# Mutating a minibinder against an Enterobacter tail assembly chaperone

The helical site on this Enterobacter tail assembly chaperone posed a problem of mixed chemistry. Exposed aromatic and aliphatic side chains lay among amides and positively charged groups, so a binder had to cover nonpolar surface while accommodating polar neighbours. The starting design, a 71-residue minibinder, met the site with its second and third helices.

Target sequence: MINYKWSPSHLSFFPVALLSSYEEAGWDLNDLIDVSDGIYVQYTSTPPEGKQLGSVDSMPAWVDKPLPPNSEIRKAALTSLSKIYQDDIFNLNMAWVAAGVNDGVNEISKKDVILAQINNRKTQYASDRAAIIAQYPD

Starting binder sequence: GLKEIVEYYFSLLVYGVEEQEEFIERYFSIFDIMVEIYDELPKSERLEFLKYFYEFLLKSKEFYKEKFVNQ

Modelled complex:
């Protein structure tokens, strides 16, 4: 007993009981093929990591997802970089304040070390940002 | 006073900011100014300034989270 048919062009399963309703709605279903319920269950389940539903030799198959465009990869990387940097620099700025309070008035010490770390982190951010832009050009 | 100066720079940090990189650039500039202010203050005023700058840092973290993280 066939409960679903597969359309390679639509990358979809169609219930046999509703085929006339889809056709009356204007769907082009000239490429339907019979598939087992096992195939239907397999390919309506959660895709394996890195895969999406596709068609190979007119049958359902898990195929590799296409890579996003460089502009999307770059944007996500820069957003992530900004969040990491802001957390790091906030913690360093707080440490600078705490060193000022705890070191008292007489010694250049922990505060100056932390200031150097802050300046180094700013330089690292600029370098990391430039590298992401170079890695993912338009 | 010191409090009003620090509060002025907080307004410069947040006014009209729409993008994370814009916020980060302002944050860079303002921290450098805060270090210069600290170094030029009489030693008797430095702890008071650090109290206001601590509050500045807490407010800036809350603003950053609300504006750019908790959407």
């Amino acid at each position: 007993m066939i409960n679903y048919k597969w359309s390679p062009s639509h990358l979809s399963f169609f219930p046999v009981a509703l085929l006339s309703s889809y056709e009356e709605a204007g769907w082009d279903l000239n490429d339907l093929i019979d598939v087992s319920d096992g195939i239907y269950v397999q390919y309506t389940s959660t895709p394996p990591e890195g895969k999406q539903l596709g068609s190979v030799d007119s049958m359902p198959a898990w195929v590799d997802k296409p890579l996003p465009p460089n502009s999307e990869i770059r944007k996500a990387a820069l957003t992530s970089l900004s969040k990491i940097y802001q957390d790091d620099i906030f913690n360093l700025n707080m440490a600078w304040v705490a060193a000022g309070v705890n070191d008292g008035v007489n010694e250049i010490s922990k505060k100056d070390v932390i200031l150097a770390q802050i300046n180094n982190r700013k330089t690292q951010y600029a370098s990391d940002r430039a590298a992401i832009i170079a890695q993912y050009p338009d | 006073g010191l409090k009003e100066i620090v509060e002025y720079y907080f307004s410069l940090l947040v006014y009209g900011v729409e993008e994370q990189e814009e916020f980060i650039e302002r944050y860079f500039s303002i921290f450098d100014i805060m270090v210069e202010i600290y170094d030029e203050l009489p030693k008797s005023e430095r702890l008071e300034f650090l109290k206001y700058f601590y509050e500045f840092l807490l407010k800036s973290k809350e603003f950053y989270k609300e504006k750019f993280v908790n959407q």

All structures and outcomes were computed rather than measured, so any effect on binding, however plausible, remains a prediction. In each trial, a script mutated the best binder so far, called the template, and the variant was ranked against it.

## 1. Binder positions 27, 31 and 68

Tyr27 to Phe, Phe31 to Tyr and Phe68 to Asp were introduced together. On helix 2, Tyr27 had touched target Ile89 and hydrogen-bonded to Asn93, while Phe31 lay against target Asn93, Trp96, Leu115 and Ile118. Phe68, on helix 3, had grazed target Lys83.

The variant ranked far lower and was discarded. Asp68 formed a salt bridge with Lys83, but Phe27 lacked the hydrogen bond and Tyr31 lost Trp96. A hydroxyl may have suited the largely nonpolar surroundings of position 31 poorly, although no mutation was isolated.

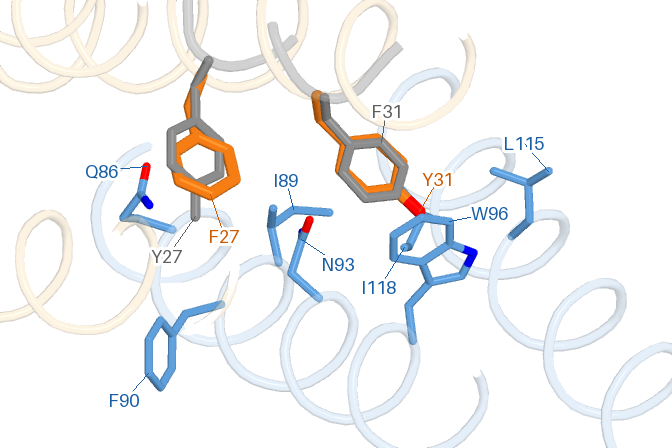
Phe31 to Tyr and Tyr27 to Phe near target Ile89, Asn93 and Trp96, with old side chains gray, new ones orange and target residues blue. These views use one predicted model apiece and draw its polar contacts as dashes; the text follows the consensus of the predictions, so the two can differ.

## 2. Binder positions 53, 57 and 68

Helix 3 received Phe53 to Met, Leu57 to Met and Phe68 to Gln. Phe53 had covered target Trp96 and Val97, Leu57 had met Phe90, Asn93 and Met94, and Phe68 had skimmed Lys83.

This combination ranked lower, leaving the template unchanged. Met53 lost Val97, Met57 gained it, and Gln68 remained peripheral. Flexible methionines may have fitted this nonpolar surface less snugly than the ring and branched chain they replaced.

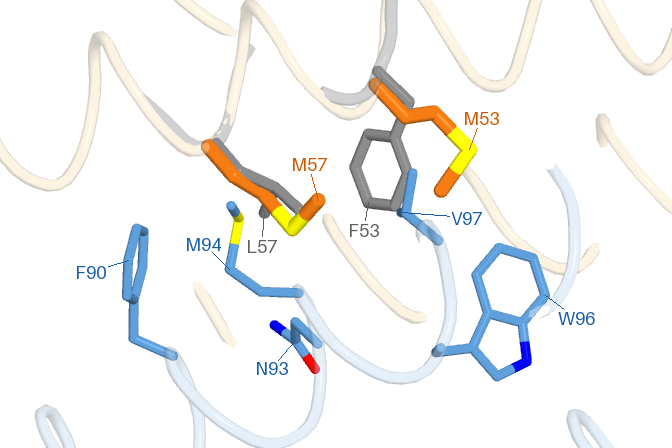
Leu57 to Met and Phe53 to Met beside target Phe90, Met94, Trp96 and Val97.

## 3. Binder positions 28, 38 and 61

The mutations were Phe28 to Tyr, Tyr38 to Phe and Lys61 to Glu. On the target, Phe28 had contacted Lys122 and Tyr125, Tyr38 had contacted Trp96 and Lys111, and Lys61 had rested on Phe90.

The ranking was essentially unchanged, and the template stayed. Tyr28 lost Tyr125, whereas Phe38 kept its partners. Glu61 still touched Phe90 and hydrogen-bonded to target Gln86, but approached the like-charged Asp87. Gains and losses may have cancelled.

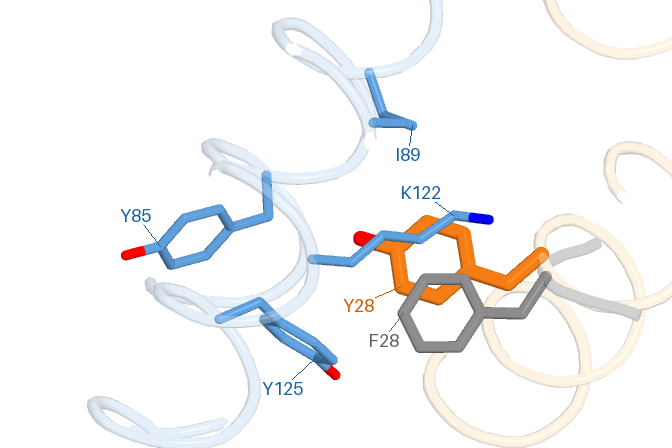
Phe28 to Tyr near target Tyr85, Lys122 and Tyr125.

## 4. Binder position 57

Leu57 to Phe enlarged the residue facing target Phe90, Asn93 and Met94.

The variant ranked level with the template and was not adopted. The ring exchanged Phe90 for Val97, while binder Phe23 and Tyr27 picked up Phe90 and Phe53 lost Val97. The extra bulk apparently redistributed nonpolar contact without improving it.

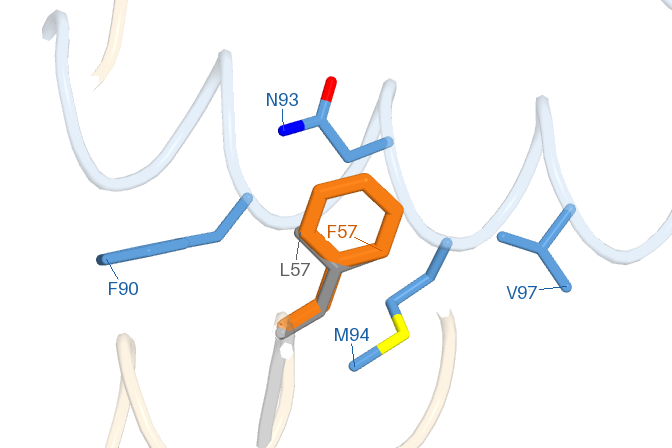
Leu57 to Phe among target Phe90, Asn93, Met94 and Val97.

## 5. Binder position 20

Gln20 to Glu placed a charge on helix 2, where the glutamine had touched target Ser82.

No appreciable change in rank followed, so Gln20 remained. Glu20 left Ser82 for a salt bridge with target Lys83. Exposed ion pairs often barely repay the cost of displacing water, which may explain the result.

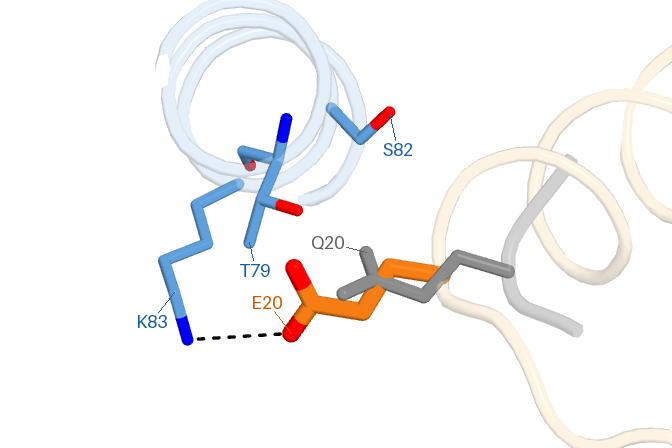
Gln20 to Glu near target Thr79, Ser82 and Lys83.

## 6. Binder position 68

Phe68 to Gln was tested alone, replacing the ring that had brushed target Lys83.

It ranked about the same and was not retained. Gln68 lay more fully against Lys83, but this edge position seemed tolerant. That result pointed to the methionines as the likelier cause of the decline in trial 2.

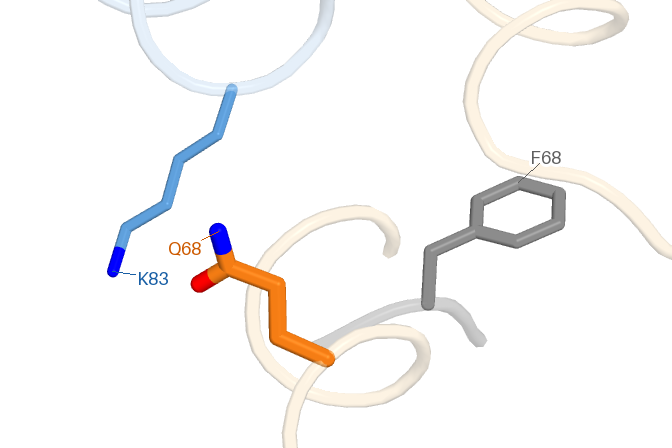
Phe68 to Gln beside target Lys83.

## 7. Binder positions 50, 58 and 64

Leu50 to Glu was combined with Leu58 to Ala and Tyr64 to Ser. Leu50 had covered target Trp96, Val97, Gly100 and Val101. Leu58 had only grazed target Phe90, and Tyr64 had leaned on Gln86.

The variant ranked lower and was set aside. Glu50 abandoned the nonpolar patch for a salt bridge with target Lys111, and Ala58 made no lasting contact. Ser64 hydrogen-bonded to Gln86 and touched Phe90. Uncovering the patch probably cost more than the polar contacts returned, though the mutations were not separated.

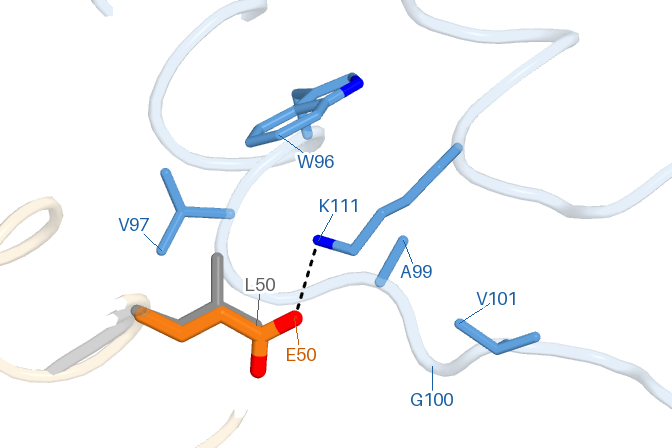
Leu50 to Glu near target Trp96, Val97, Val101 and Lys111.

## 8. Binder positions 21, 34 and 54

This trial joined Glu21 to Gln, Met34 to Leu and Tyr54 to Leu. Glu21 had formed a salt bridge with target Arg129, Met34 had no persistent partner, and Tyr54 had touched target Met94.

With a comparable rank, the variant did not displace the template. Gln21 stayed against Arg129 and hydrogen-bonded to target Tyr125, Leu34 remained unengaged, and Leu54 shifted to target Val97. The salt bridge appeared replaceable by a neutral polar contact.

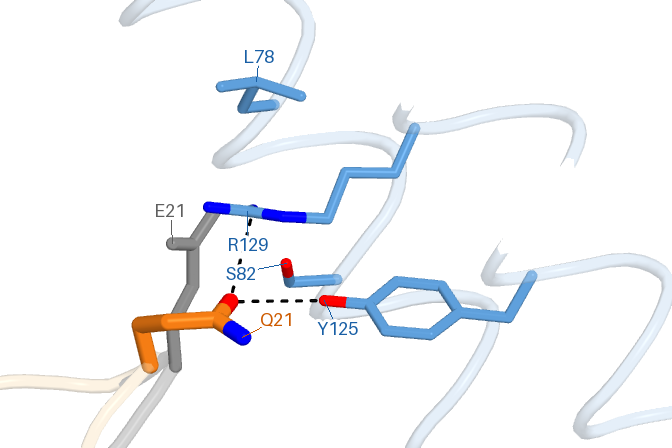
Glu21 to Gln near target Ser82, Tyr125 and Arg129.

## 9. Binder positions 21, 47 and 50

Glu21 to Asp shortened the partner of target Arg129. It was accompanied by Leu47 to Tyr and Leu50 to Thr, where both leucines had covered target Val101 and Leu50 also Trp96, Val97 and Gly100.

The result ranked lower and was dropped. Asp21 kept the salt bridge and added hydrogen bonds to target Ser82 and Tyr125, but Tyr47 and Thr50 scarcely reached the nonpolar patch. As in trial 7, lost coverage was the likely cause.

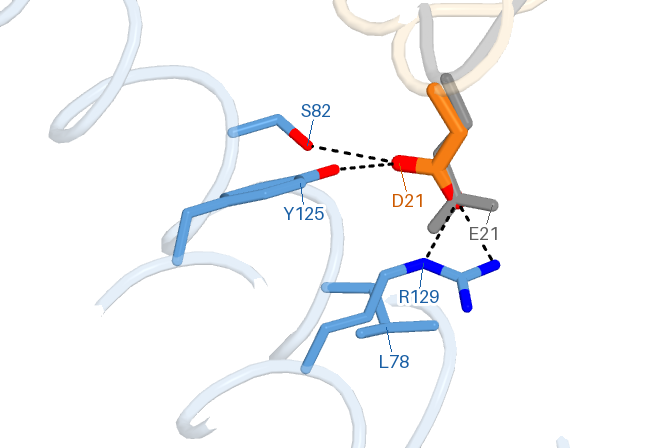
Glu21 to Asp near target Ser82, Tyr125 and Arg129.

## 10. Binder position 20

Gln20 to Ile put a branched hydrocarbon in place of the amide beside target Ser82.

This variant ranked higher and became the template. Ile20 contacted both Ser82 and Lys83, and binder Phe23 and Tyr27 gained target Phe90. Because glutamate had reached Lys83 without benefit, nonpolar contact along the serine and the lysine's carbon chain seemed more useful here than charge pairing.

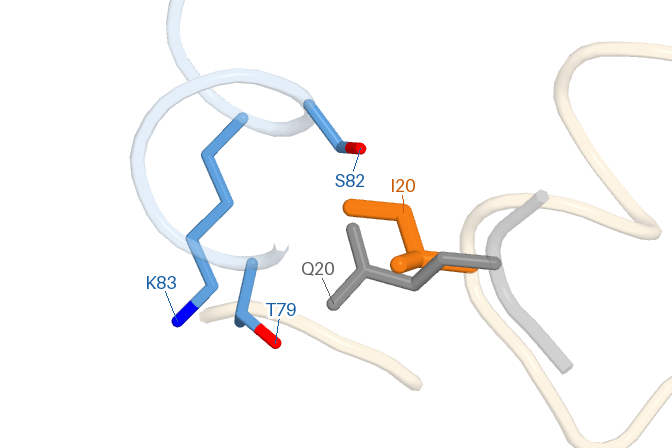
Gln20 to Ile near target Thr79, Ser82 and Lys83.

## 11. Binder positions 35, 47 and 60

Val35 to Leu, Leu47 to Phe and Ser60 to Asp were made together. Val35 had met target Trp96 and Leu115, Leu47 had touched Val101, and Ser60 had skimmed Phe90.

The rank held steady, and none was carried forward. Phe47 preserved the Val101 contact and Asp60 stayed marginal, while both Leu35 and binder Phe31 lost Leu115. Larger hydrophobic residues seemed tolerated but brought no evident advantage.

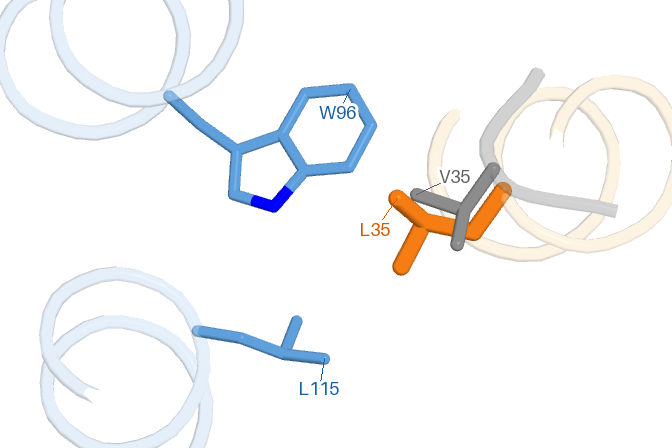
Val35 to Leu beside target Trp96 and Leu115.

## 12. Binder position 21

Glu21 to Met replaced the acid paired with target Arg129.

The mutation ranked lower and was rejected. Met21 touched target Leu78 instead and made no polar contact. Since glutamine had been tolerated in trial 8, the position probably needed hydrogen-bonding ability more than charge.

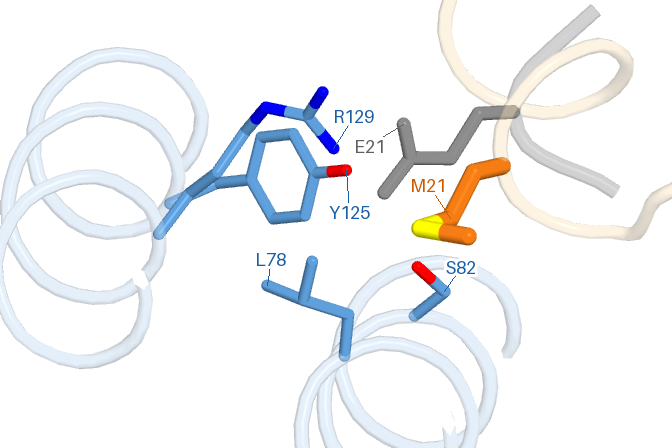
Glu21 to Met near target Leu78, Tyr125 and Arg129.

## 13. Binder positions 24, 31 and 50

The variant carried Ile24 to Pro, Phe31 to Leu and Leu50 to Phe. On the target, Ile24 had spanned Ser82, Tyr85, Gln86 and Tyr125; Phe31 had met Asn93, Trp96, Leu115 and Ile118; and Leu50 had covered Trp96, Gly100 and Val101.

It ranked far below the template, which was kept. Phe50 still covered its patch and added Val97, but Pro24 lost Tyr85 and Gln86, and Leu31 reached only Ile89 and Asn93. Helix distortion by proline and removal of the ring at position 31 could both have contributed.

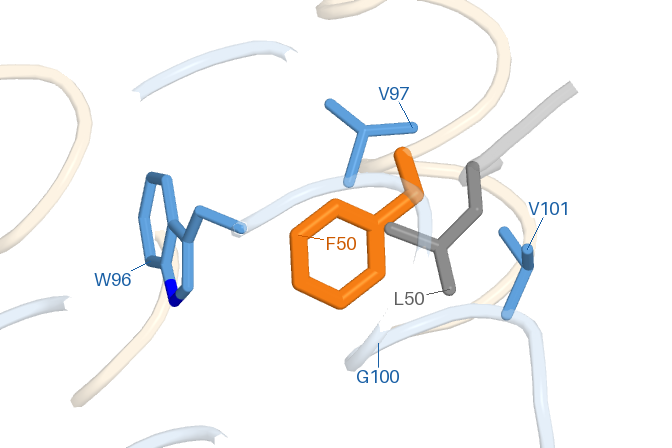
Leu50 to Phe against target Trp96, Val97, Gly100 and Val101.

## 14. Binder position 31

Phe31 to Ile alone replaced the ring lying among target Asn93, Trp96, Leu115 and Ile118.

The variant ranked far lower and was discarded. Ile31 retained only Asn93, so hydrophobicity without reach appeared insufficient. The tyrosine and leucine variants had also lost Trp96, suggesting that the site favoured phenylalanine's particular size and shape.

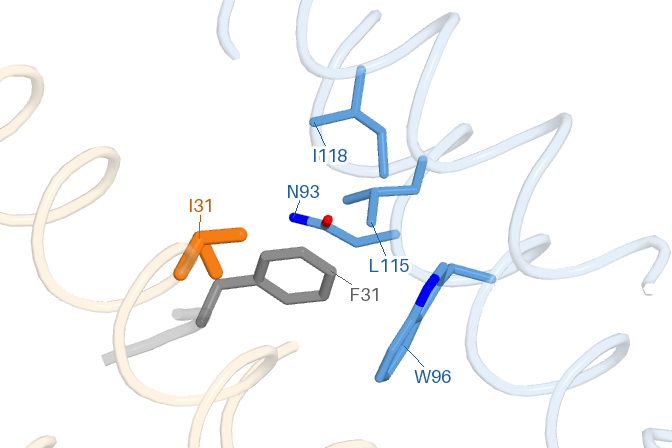
Phe31 to Ile among target Asn93, Trp96, Leu115 and Ile118.

## 15. Binder positions 21, 27 and 64

Glu21 to Gln, Tyr27 to His and Tyr64 to Phe were combined. Glu21 had paired with target Arg129. Tyr27 had contacted target Ile89 and Phe90 and hydrogen-bonded to Asn93, while Tyr64 had rested on Gln86 and Phe90.

The combination ranked higher, and all three mutations entered the template. Gln21 hydrogen-bonded to target Ser82 and Tyr125, His27 hydrogen-bonded to Gln86 while still touching Phe90, and Phe64 added Lys83. The salt bridge from binder Asp32 to target Lys122 disappeared. Neutral hydrogen bonds and broader ring contact plausibly helped, but no single mutation could be credited.

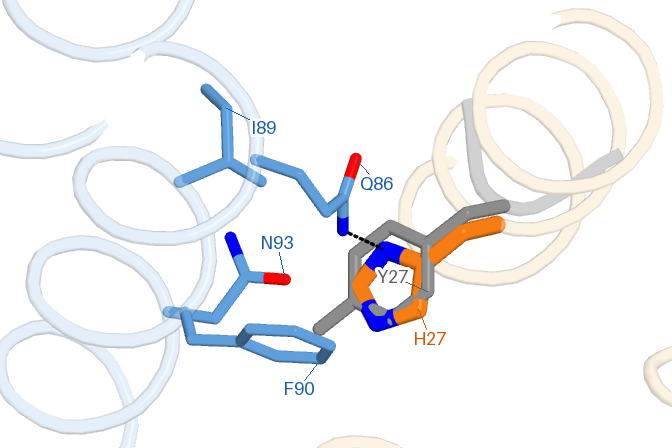
Tyr27 to His near target Gln86, Ile89, Phe90 and Asn93.

## 16. Binder position 28

Phe28 to Asp exchanged the ring against target Ile118 and Lys122 for a small acid.

The two designs ranked alike, so Phe28 stayed. Asp28 lost Ile118 but kept Lys122 and hydrogen-bonded to target Tyr85, and binder Asp32 regained its salt bridge. Polar contacts apparently compensated for the missing ring.

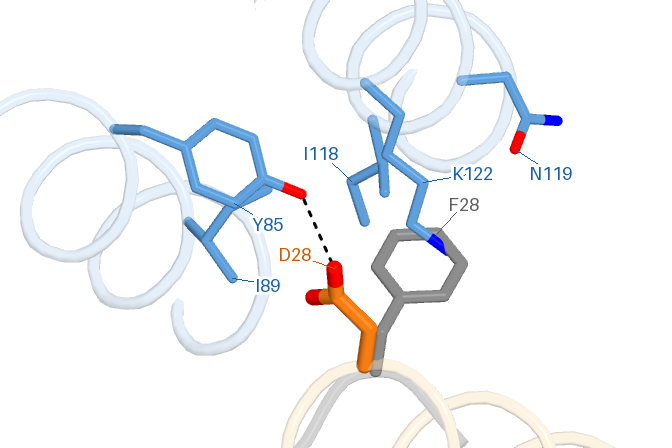
Phe28 to Asp near target Tyr85, Ile118 and Lys122.

## What the predictions favoured

The best design came from trial 15 and carried Gln20 to Ile, Glu21 to Gln, Tyr27 to His and Tyr64 to Phe. It ranked higher than the start, and its interface was predicted with confidence.

Final binder sequence: GLKEIVEYYFSLLVYGVEEIQEFIERHFSIFDIMVEIYDELPKSERLEFLKYFYEFLLKSKEFFKEKFVNQ

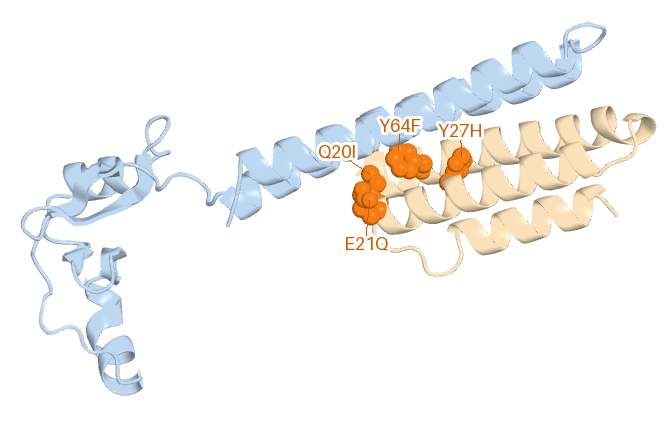
The final complex, with the target pale blue, the binder pale orange and side chains that differ from the start as orange spheres.

The predictions favoured a nonpolar core around target Trp96. Binder position 31 was best served by phenylalanine, and position 50 by a hydrophobic residue large enough to cover target Val97 and Val101, as leucine did. Binder Phe53 and Leu57 extended this cover towards target Met94.

At the more polar end, the favoured residues were isoleucine at binder position 20, against target Ser82 and Lys83, and a hydrogen-bonding side chain at 21. His27 and Phe64, around target Gln86 and Phe90, were supported only in combination with Gln21. Binder positions 28 and 68 tolerated polar replacements.

The changes to avoid were replacement of binder Phe31, methionine at 21 and, on evidence from combined mutations only, polar residues at 50, proline at 24 and paired methionines at 53 and 57. New salt bridges gave no predicted binding advantage in any variant that formed them.